A tyrosine on a strand of the target offers a binder two things at once: a backbone to pair with and a ring to lean against. The target is the DipZ thioredoxin-like C-terminal domain-containing protein of Corynebacterium urogenitale, possibly just one domain of it, and the binder is a 70-residue miniprotein. All structures and outcomes here are a model's predictions, plausible but unmeasured.

Target sequence: MERAQYFSNPAGEYTAGDHDFAKVDPAELHYSLEGLWVLDRQSTRTGGDGKSSVLRLNYRAARVQLVVSGRGEVQVTFGDGSTKAFPVRSDGTIDLFKEDTQQLGELALRVTGDVELYSFTFG

Starting binder: QKLITVEDLKNITVRLHRDGKGSPYAPKIEYKDENGEPYSHLFLGVFDKDITDEEALQAFDDQLRLQQKQ

Modelled complex:
């Protein structure tokens, strides 16, 4: 399929503003959103208290980074069930992992505090 | 502090990923770093369906500058 979208929730829901996304498993190399999110021009952030908000990503990369702003914490659960917490103390890039070889996997990402998510970088 | 410039962007090989109509729903840029290692950048924000290549590359540059604010 030559028209792959990287967002696996219904395409009509990819609009600026407040959303309450139903859970959708992301397709290969896609991401999906579950729960309360606020989508903006360059970033997205959790809505409400953020407890229902999950971003899921299927990746194939040796390195995955997340570009963020604000103050808080990003918690990532990987496919093996392990969980890592990444403090956000300033705007910048968080290295979620770096390995010697490409890793095919999935992650579930949650946010605490006032953090805006801009992009993933895959290496 | 080093800022990313237009000249730096000229030295980065980039490719925009698009749907079949040329609209970048959750656009993705492929590029290589200074060592020639391939990277890609997947935006999480909402772009207008009519965003141009130049506007997508400007958003990429804006986010690189965000990464350099420290």
């Amino acid at each position: 399929m030559e028209r792959a979208q990287y967002f696996s929730n219904p395409a009509g829901e990819y609009t600026a503003g407040d959303h309450d996304f139903a859970k959708v498993d992301p397709a290969e190399l896609h991401y999906s959103l579950e729960g309360l999110w606020v989508l903006d021009r360059q970033s997205t952030r959790t809505g409400g208290d953020g407890k229902s908000s999950v971003l899921r990503l299927n990746y194939r990369a040796a390195r995955v980074q997340l570009v963020v702003s604000g103050r808080g914490e990003v918690q990532v659960t990987f496919g093996d069930g392990s969980t890592k917490a990444f403090p956000v103390r300033s705007d910048g890039t968080i290295d979620l992992f770096k390995e010697d070889t490409q890793q095919l996997g999935e992650l579930a990402l949650r946010v605490t505090g006032d953090v805006e998510l801009y992009s993933f970088t895959f290496g | 502090q080093k800022l990313i410039t237009v000249e730096d962007l000229k030295n980065i090989t980039v490719r925009l990923h698009r749907d079949g109509k040329g609209s970048p729903y959750a656009p993705k840029i492929e590029y290589k770093d200074e060592n020639g290692e391939p990277y890609s950048h997947l935006f999480l924000g909402v772009f207008d369906k009519d965003i141009t290549d130049e506007e997508a590359l400007q958003a990429f540059d804006d986010q690189l500058r965000l990464q350099q604010k420290q």

That tyrosine is target Y118. Binder S40, L42 and L44 pair their backbones with target F122, F120 and Y118, flanked by binder loops and a helix. Each trial mutates the incumbent, the best binder so far.

## Trial 1

The mutations are L to T at position 44, a loop residue nestled among target Y31, L55, L117 and F120, and D to E at 48, which salt-bridges target R41. The result is predicted to bind more loosely than the incumbent. Target L55 loses its contact and the bridge disappears; either loss could be responsible.

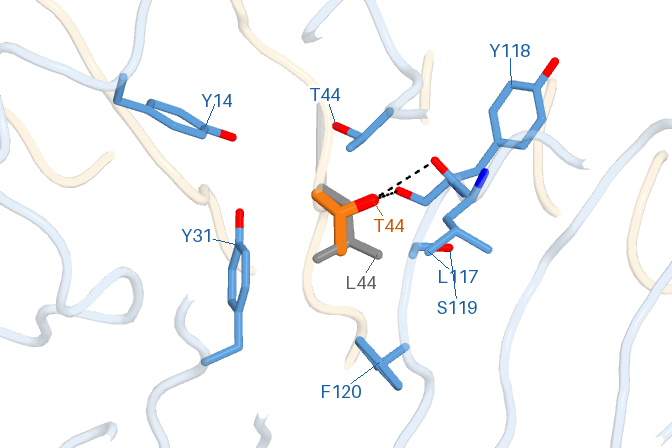
L to T at 44 near target Y31 and F120, with the old side chain gray, the new orange and target residues blue. In every panel, a dashed line is a polar contact in that particular model; the text counts only contacts that most of the models share.

## Trial 2

R to I at position 18, which has no steady partner, accompanies K to E at 69, which grazes target D91. The swaps leave a far weaker predicted binder. No reliable pose emerges, so contacts cannot explain it.

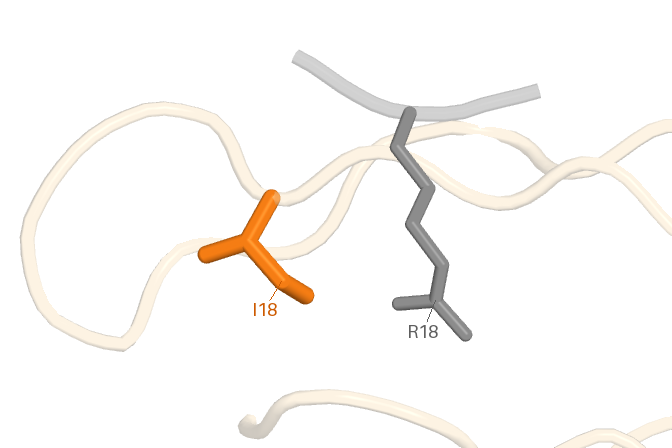
R to I at 18, laid onto the incumbent's pose, with no target residue nearby.

## Trial 3

D to T at position 19, previously unengaged, joins L to V at 44, in the hydrophobic pocket. With both in place, computed binding stays about level. Valine gives up target L55, but new contacts with target A11 and Q42 may compensate.

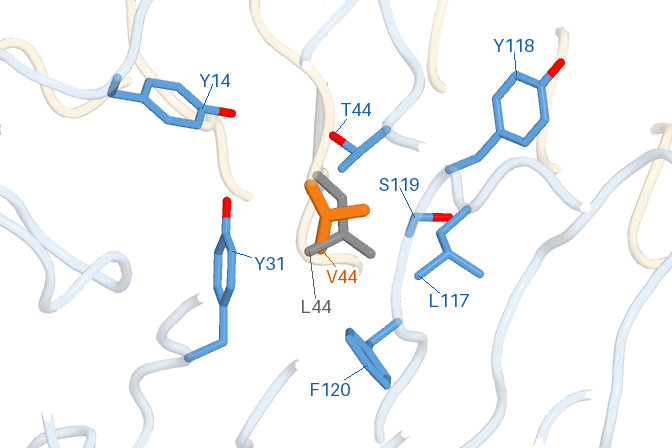
L to V at 44 near target Y31, L117 and F120.

## Trial 4

This trial evaluates A to I at position 26 and G to N at 45, both contacting target Y14, with L to F at 44 in the pocket. The modelled binder is looser. Phenylalanine keeps the pocket contacts, but binder I26 disengages and hydrogen bonds to target S119 vanish, perhaps because the added bulk displaces neighbours.

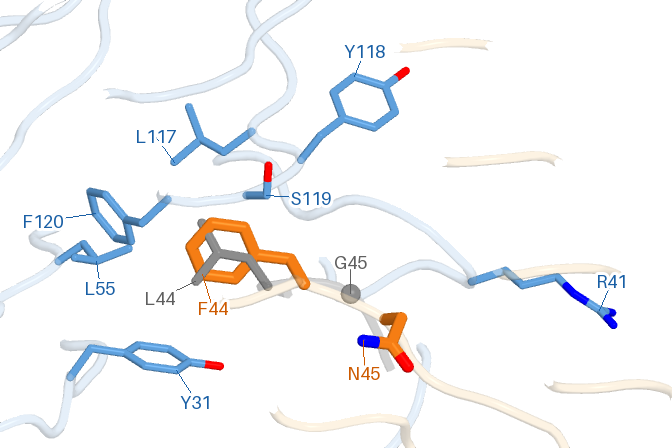
L to F at 44 and G to N at 45 near target Y31, R41 and L55.

## Trial 5

H to K at position 41 replaces a strand residue hydrogen-bonded to target S119 and T121, while K to N at 69 replaces one brushing target D91. Swapping these in weakens predicted binding. Lysine keeps both bonds; lost packing elsewhere, against target Q5 and F122, offers only an indirect explanation.

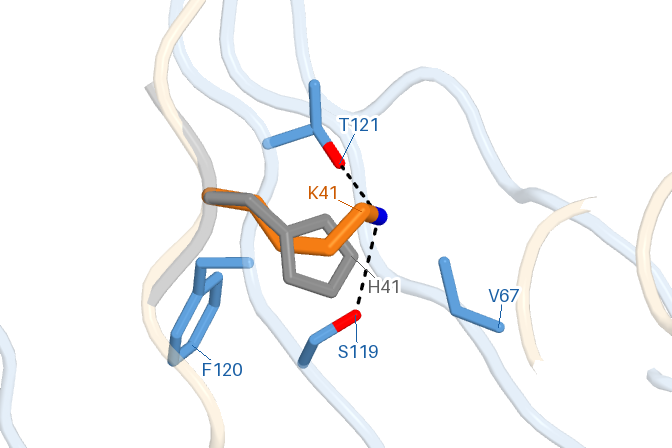
H to K at 41 beside target S119 and T121.

## Trial 6

L to K at position 44, in the pocket, comes with F to W at 47, which lacks a steady contact. Computed binding falls sharply. The binder finds no dependable pose, and the cost of burying a charge is my first suspect.

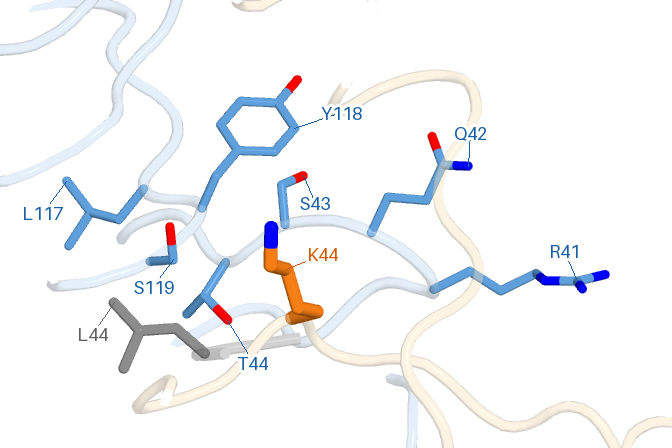
L to K at 44 near target T44, L117 and Y118.

## Trial 7

On the helix, Q to S at position 63 and L to V at 66 change two residues leaning on target Y118. The result is a looser predicted binder. Valine keeps leucine's partners, and serine still hydrogen-bonds to target S119, but it seems too short to reach the tyrosine.

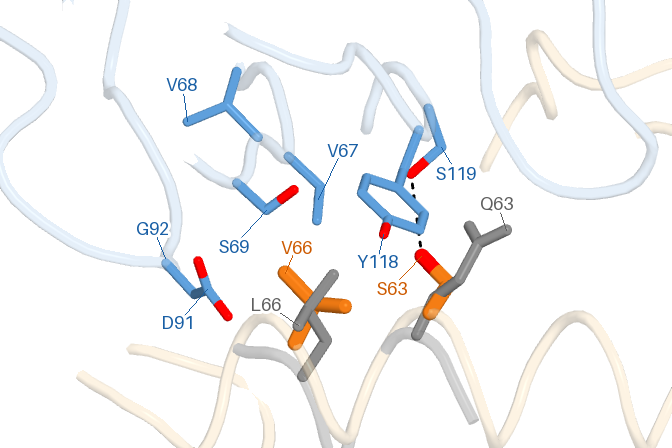
Q to S at 63 and L to V at 66 near target V67, Y118 and S119.

## Trial 8

H to N at position 17, hydrogen-bonded to target Y6, accompanies L to M at 66, which lies against target V67, D91 and Y118. The swaps make a stronger predicted binder, the new incumbent. Asparagine only grazes target Y6 and methionine drops target V67, so the contacts don't explain the gain.

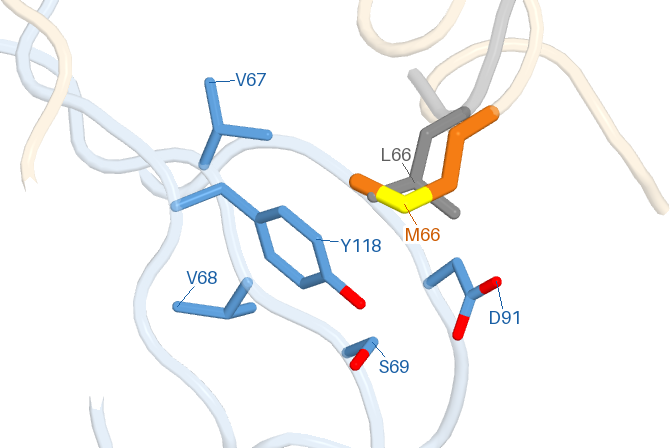
L to M at 66 near target V67, D91 and Y118.

## Trial 9

N to G at position 17 and F to E at 47 alter light contacts with target Y6 and Y14, alongside L to F at 44 in the pocket. Modelled binding drops steeply. Without a trustworthy pose I cannot assign blame, though both trials with phenylalanine at 44 lose ground.

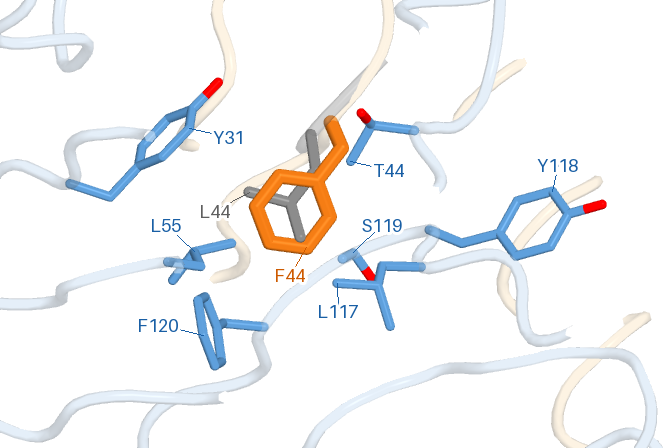
L to F at 44 near target Y31, L55 and F120.

## Trial 10

Here we have Y to F at position 31 and D to E at 62, which skim target T121 and Q42, plus M to Y at 66, against target D91 and Y118. Predicted binding is far looser. Binder Y66 hydrogen-bonds to target D91 but leaves target Y118, possibly a poor exchange.

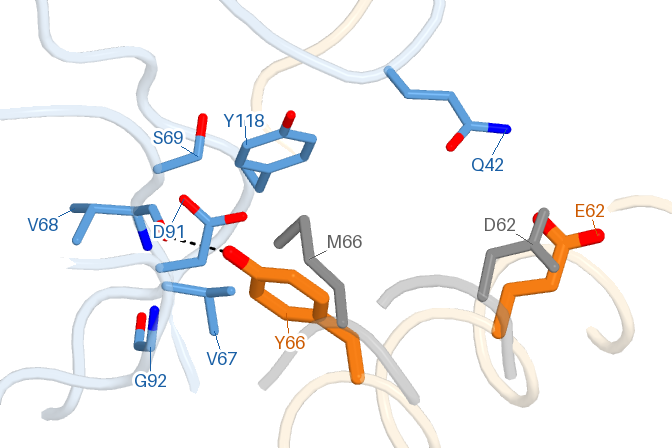
M to Y at 66 and D to E at 62 near target Q42, D91 and Y118.

## Trial 11

Y to H at position 39, which contacts target R63, T121 and G123, joins G to S at 45, backbone-bonded to target Y14. The swaps leave predicted affinity about equal. Histidine largely lets go while serine engages target R41 through S43, so the effects may cancel.

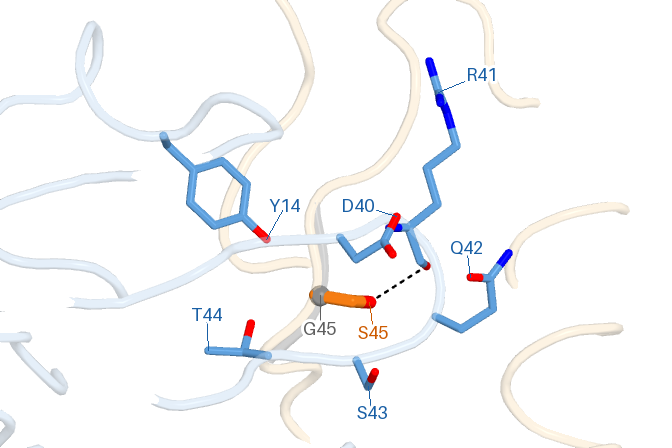
G to S at 45 near target Y14, R41 and Q42.

## Trial 12

Y to F at position 25, now just brushing target Y14, comes with L to I at 44 in the pocket. Computed binding holds roughly level, and the incumbent stays. Phenylalanine settles against target Q5, A11 and Y14, and isoleucine reaches target L55, apparently an adequate substitute for leucine.

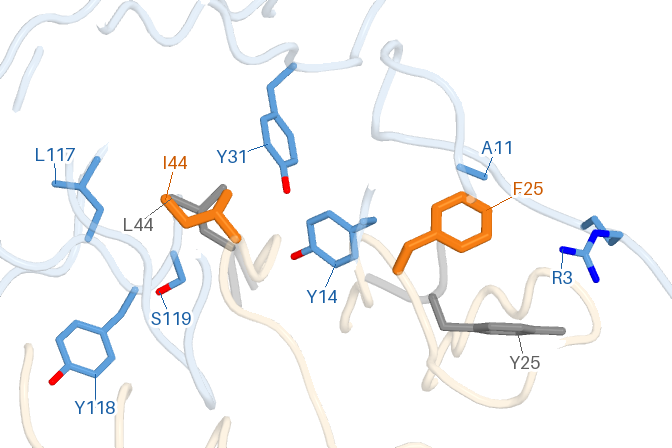
L to I at 44 and Y to F at 25 near target A11, Y14 and Y31.

## Trial 13

The helix takes E to Q at position 55, without a target partner; D to R at 62, grazing target Q42; and Q to M at 67, contacting target V67 and T93. This binder is predicted to be tighter and becomes the incumbent. Methionine trades a hydrogen bond for packing across target V67, T93 and T121, a plausible cause, though not an isolated one.

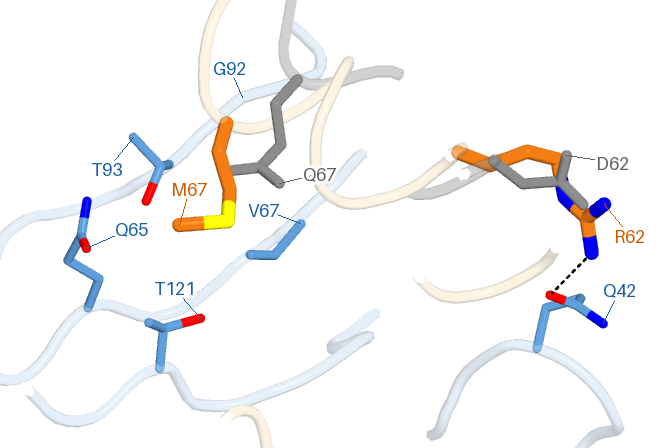
Q to M at 67 and D to R at 62 near target Q42, V67 and T121.

## Trial 14

L to M at position 42, among target Y6, Y31 and F122, accompanies Q to H at 63, against target Y118 and S119. Swapping them in gives a weaker modelled binder. Both keep their partners, but other binder residues lose contacts with target Y6 and A11, which may be the cost.

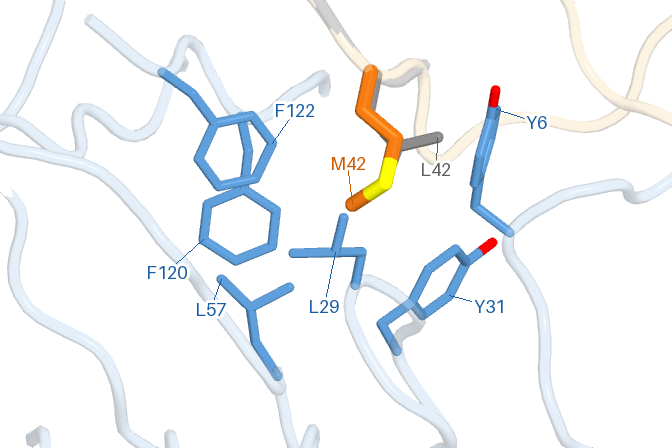
L to M at 42 among target Y6, Y31, F120 and F122.

## Trial 15

F to N at position 43, which only skirts the target's tyrosines and S119, joins M to F at 67, on target V67, T93 and T121. Predicted binding falls a long way. The new ring lies toward target D91 and Y118, and hydrogen bonds to target Y6, T44 and S119 disappear elsewhere; either mutation could disturb the fit.

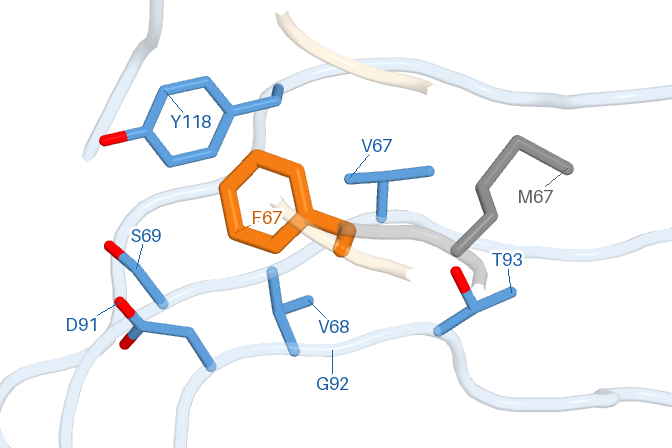
M to F at 67 near target V67, D91 and Y118.

## Trial 16

Under evaluation are Y to I at position 25, currently against target Q5, A11 and Y14, and E to F at 30, which has no steady contact. The result is a tighter predicted binder and is carried forward. Isoleucine adds target F7, phenylalanine brushes target Y6, and binder K28 gains target F122 while losing a hydrogen bond. Broader nonpolar packing may account for it.

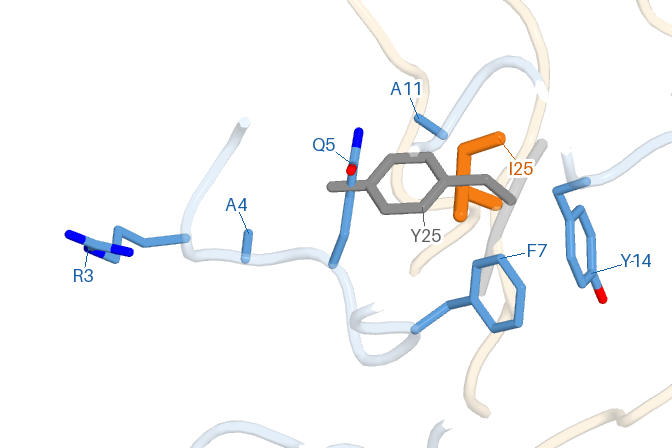
Y to I at 25 near target Q5, F7, A11 and Y14.

## Trial 17

A to V at position 26, touching target Y6 and Y14, comes with Q to H at 63, on target Y118 and S119. The swaps leave a much weaker computed binder. Histidine loses the bond to target S119, and binder I25 sheds most of its packing, perhaps because valine crowds the loop.

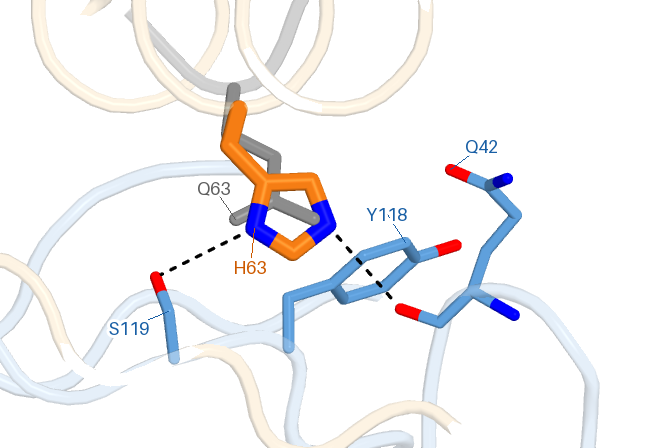
Q to H at 63 near target Q42, Y118 and S119.

## Trial 18

L to R at position 42, within the target's aromatic cluster, accompanies R to I at 62, skimming target Q42. With these in place, modelled binding plunges. Isoleucine reaches target Y118, but the pose shifts and arginine no longer packs against target Y31 or F120, suggesting that the cluster disfavors charge.

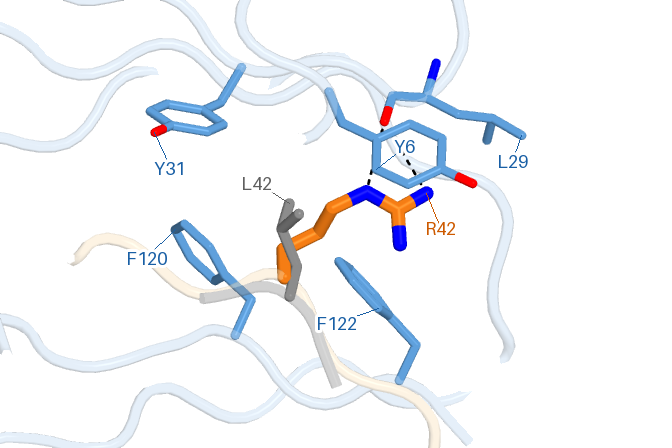
L to R at 42 near target Y6, L29, Y31 and F122.

## What the target wants

The overall best comes from trial 16 and is predicted to bind far better than the start, in a confidently modelled pose. Its new residues are N17, I25, F30, Q55, R62, M66 and M67.

Final binder: QKLITVEDLKNITVRLNRDGKGSPIAPKIFYKDENGEPYSHLFLGVFDKDITDEQALQAFDRQLRMMQKQ

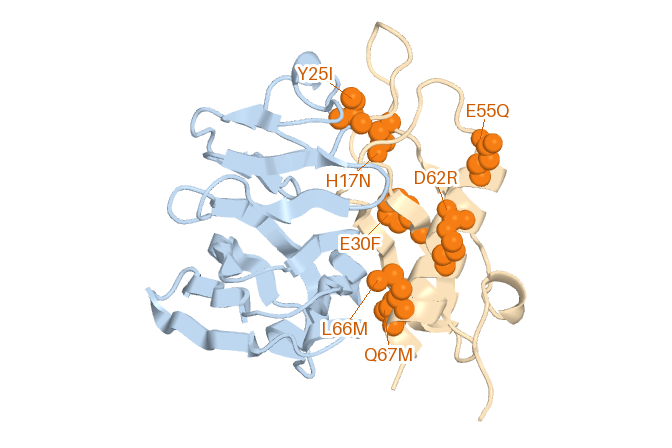
The final complex, target pale blue and binder pale orange, with mutated side chains as orange spheres.

The predictions favor a binder that pairs its backbone with target Y118 through F122 and presents aliphatic side chains there: leucine at 42, and leucine, isoleucine or valine at 44. They favor keeping binder H41 and Q63 for hydrogen bonds to target S119, D48 for the salt bridge to target R41, and a small residue at 26. On the flanks they favor isoleucine at 25 and flexible methionines at 66 and 67, over target V67.

They argue against charge at 42 or 44, threonine at 44, and aromatic rings at 44, 66 or 67. Since every trial combines mutations, each of these preferences remains an inference.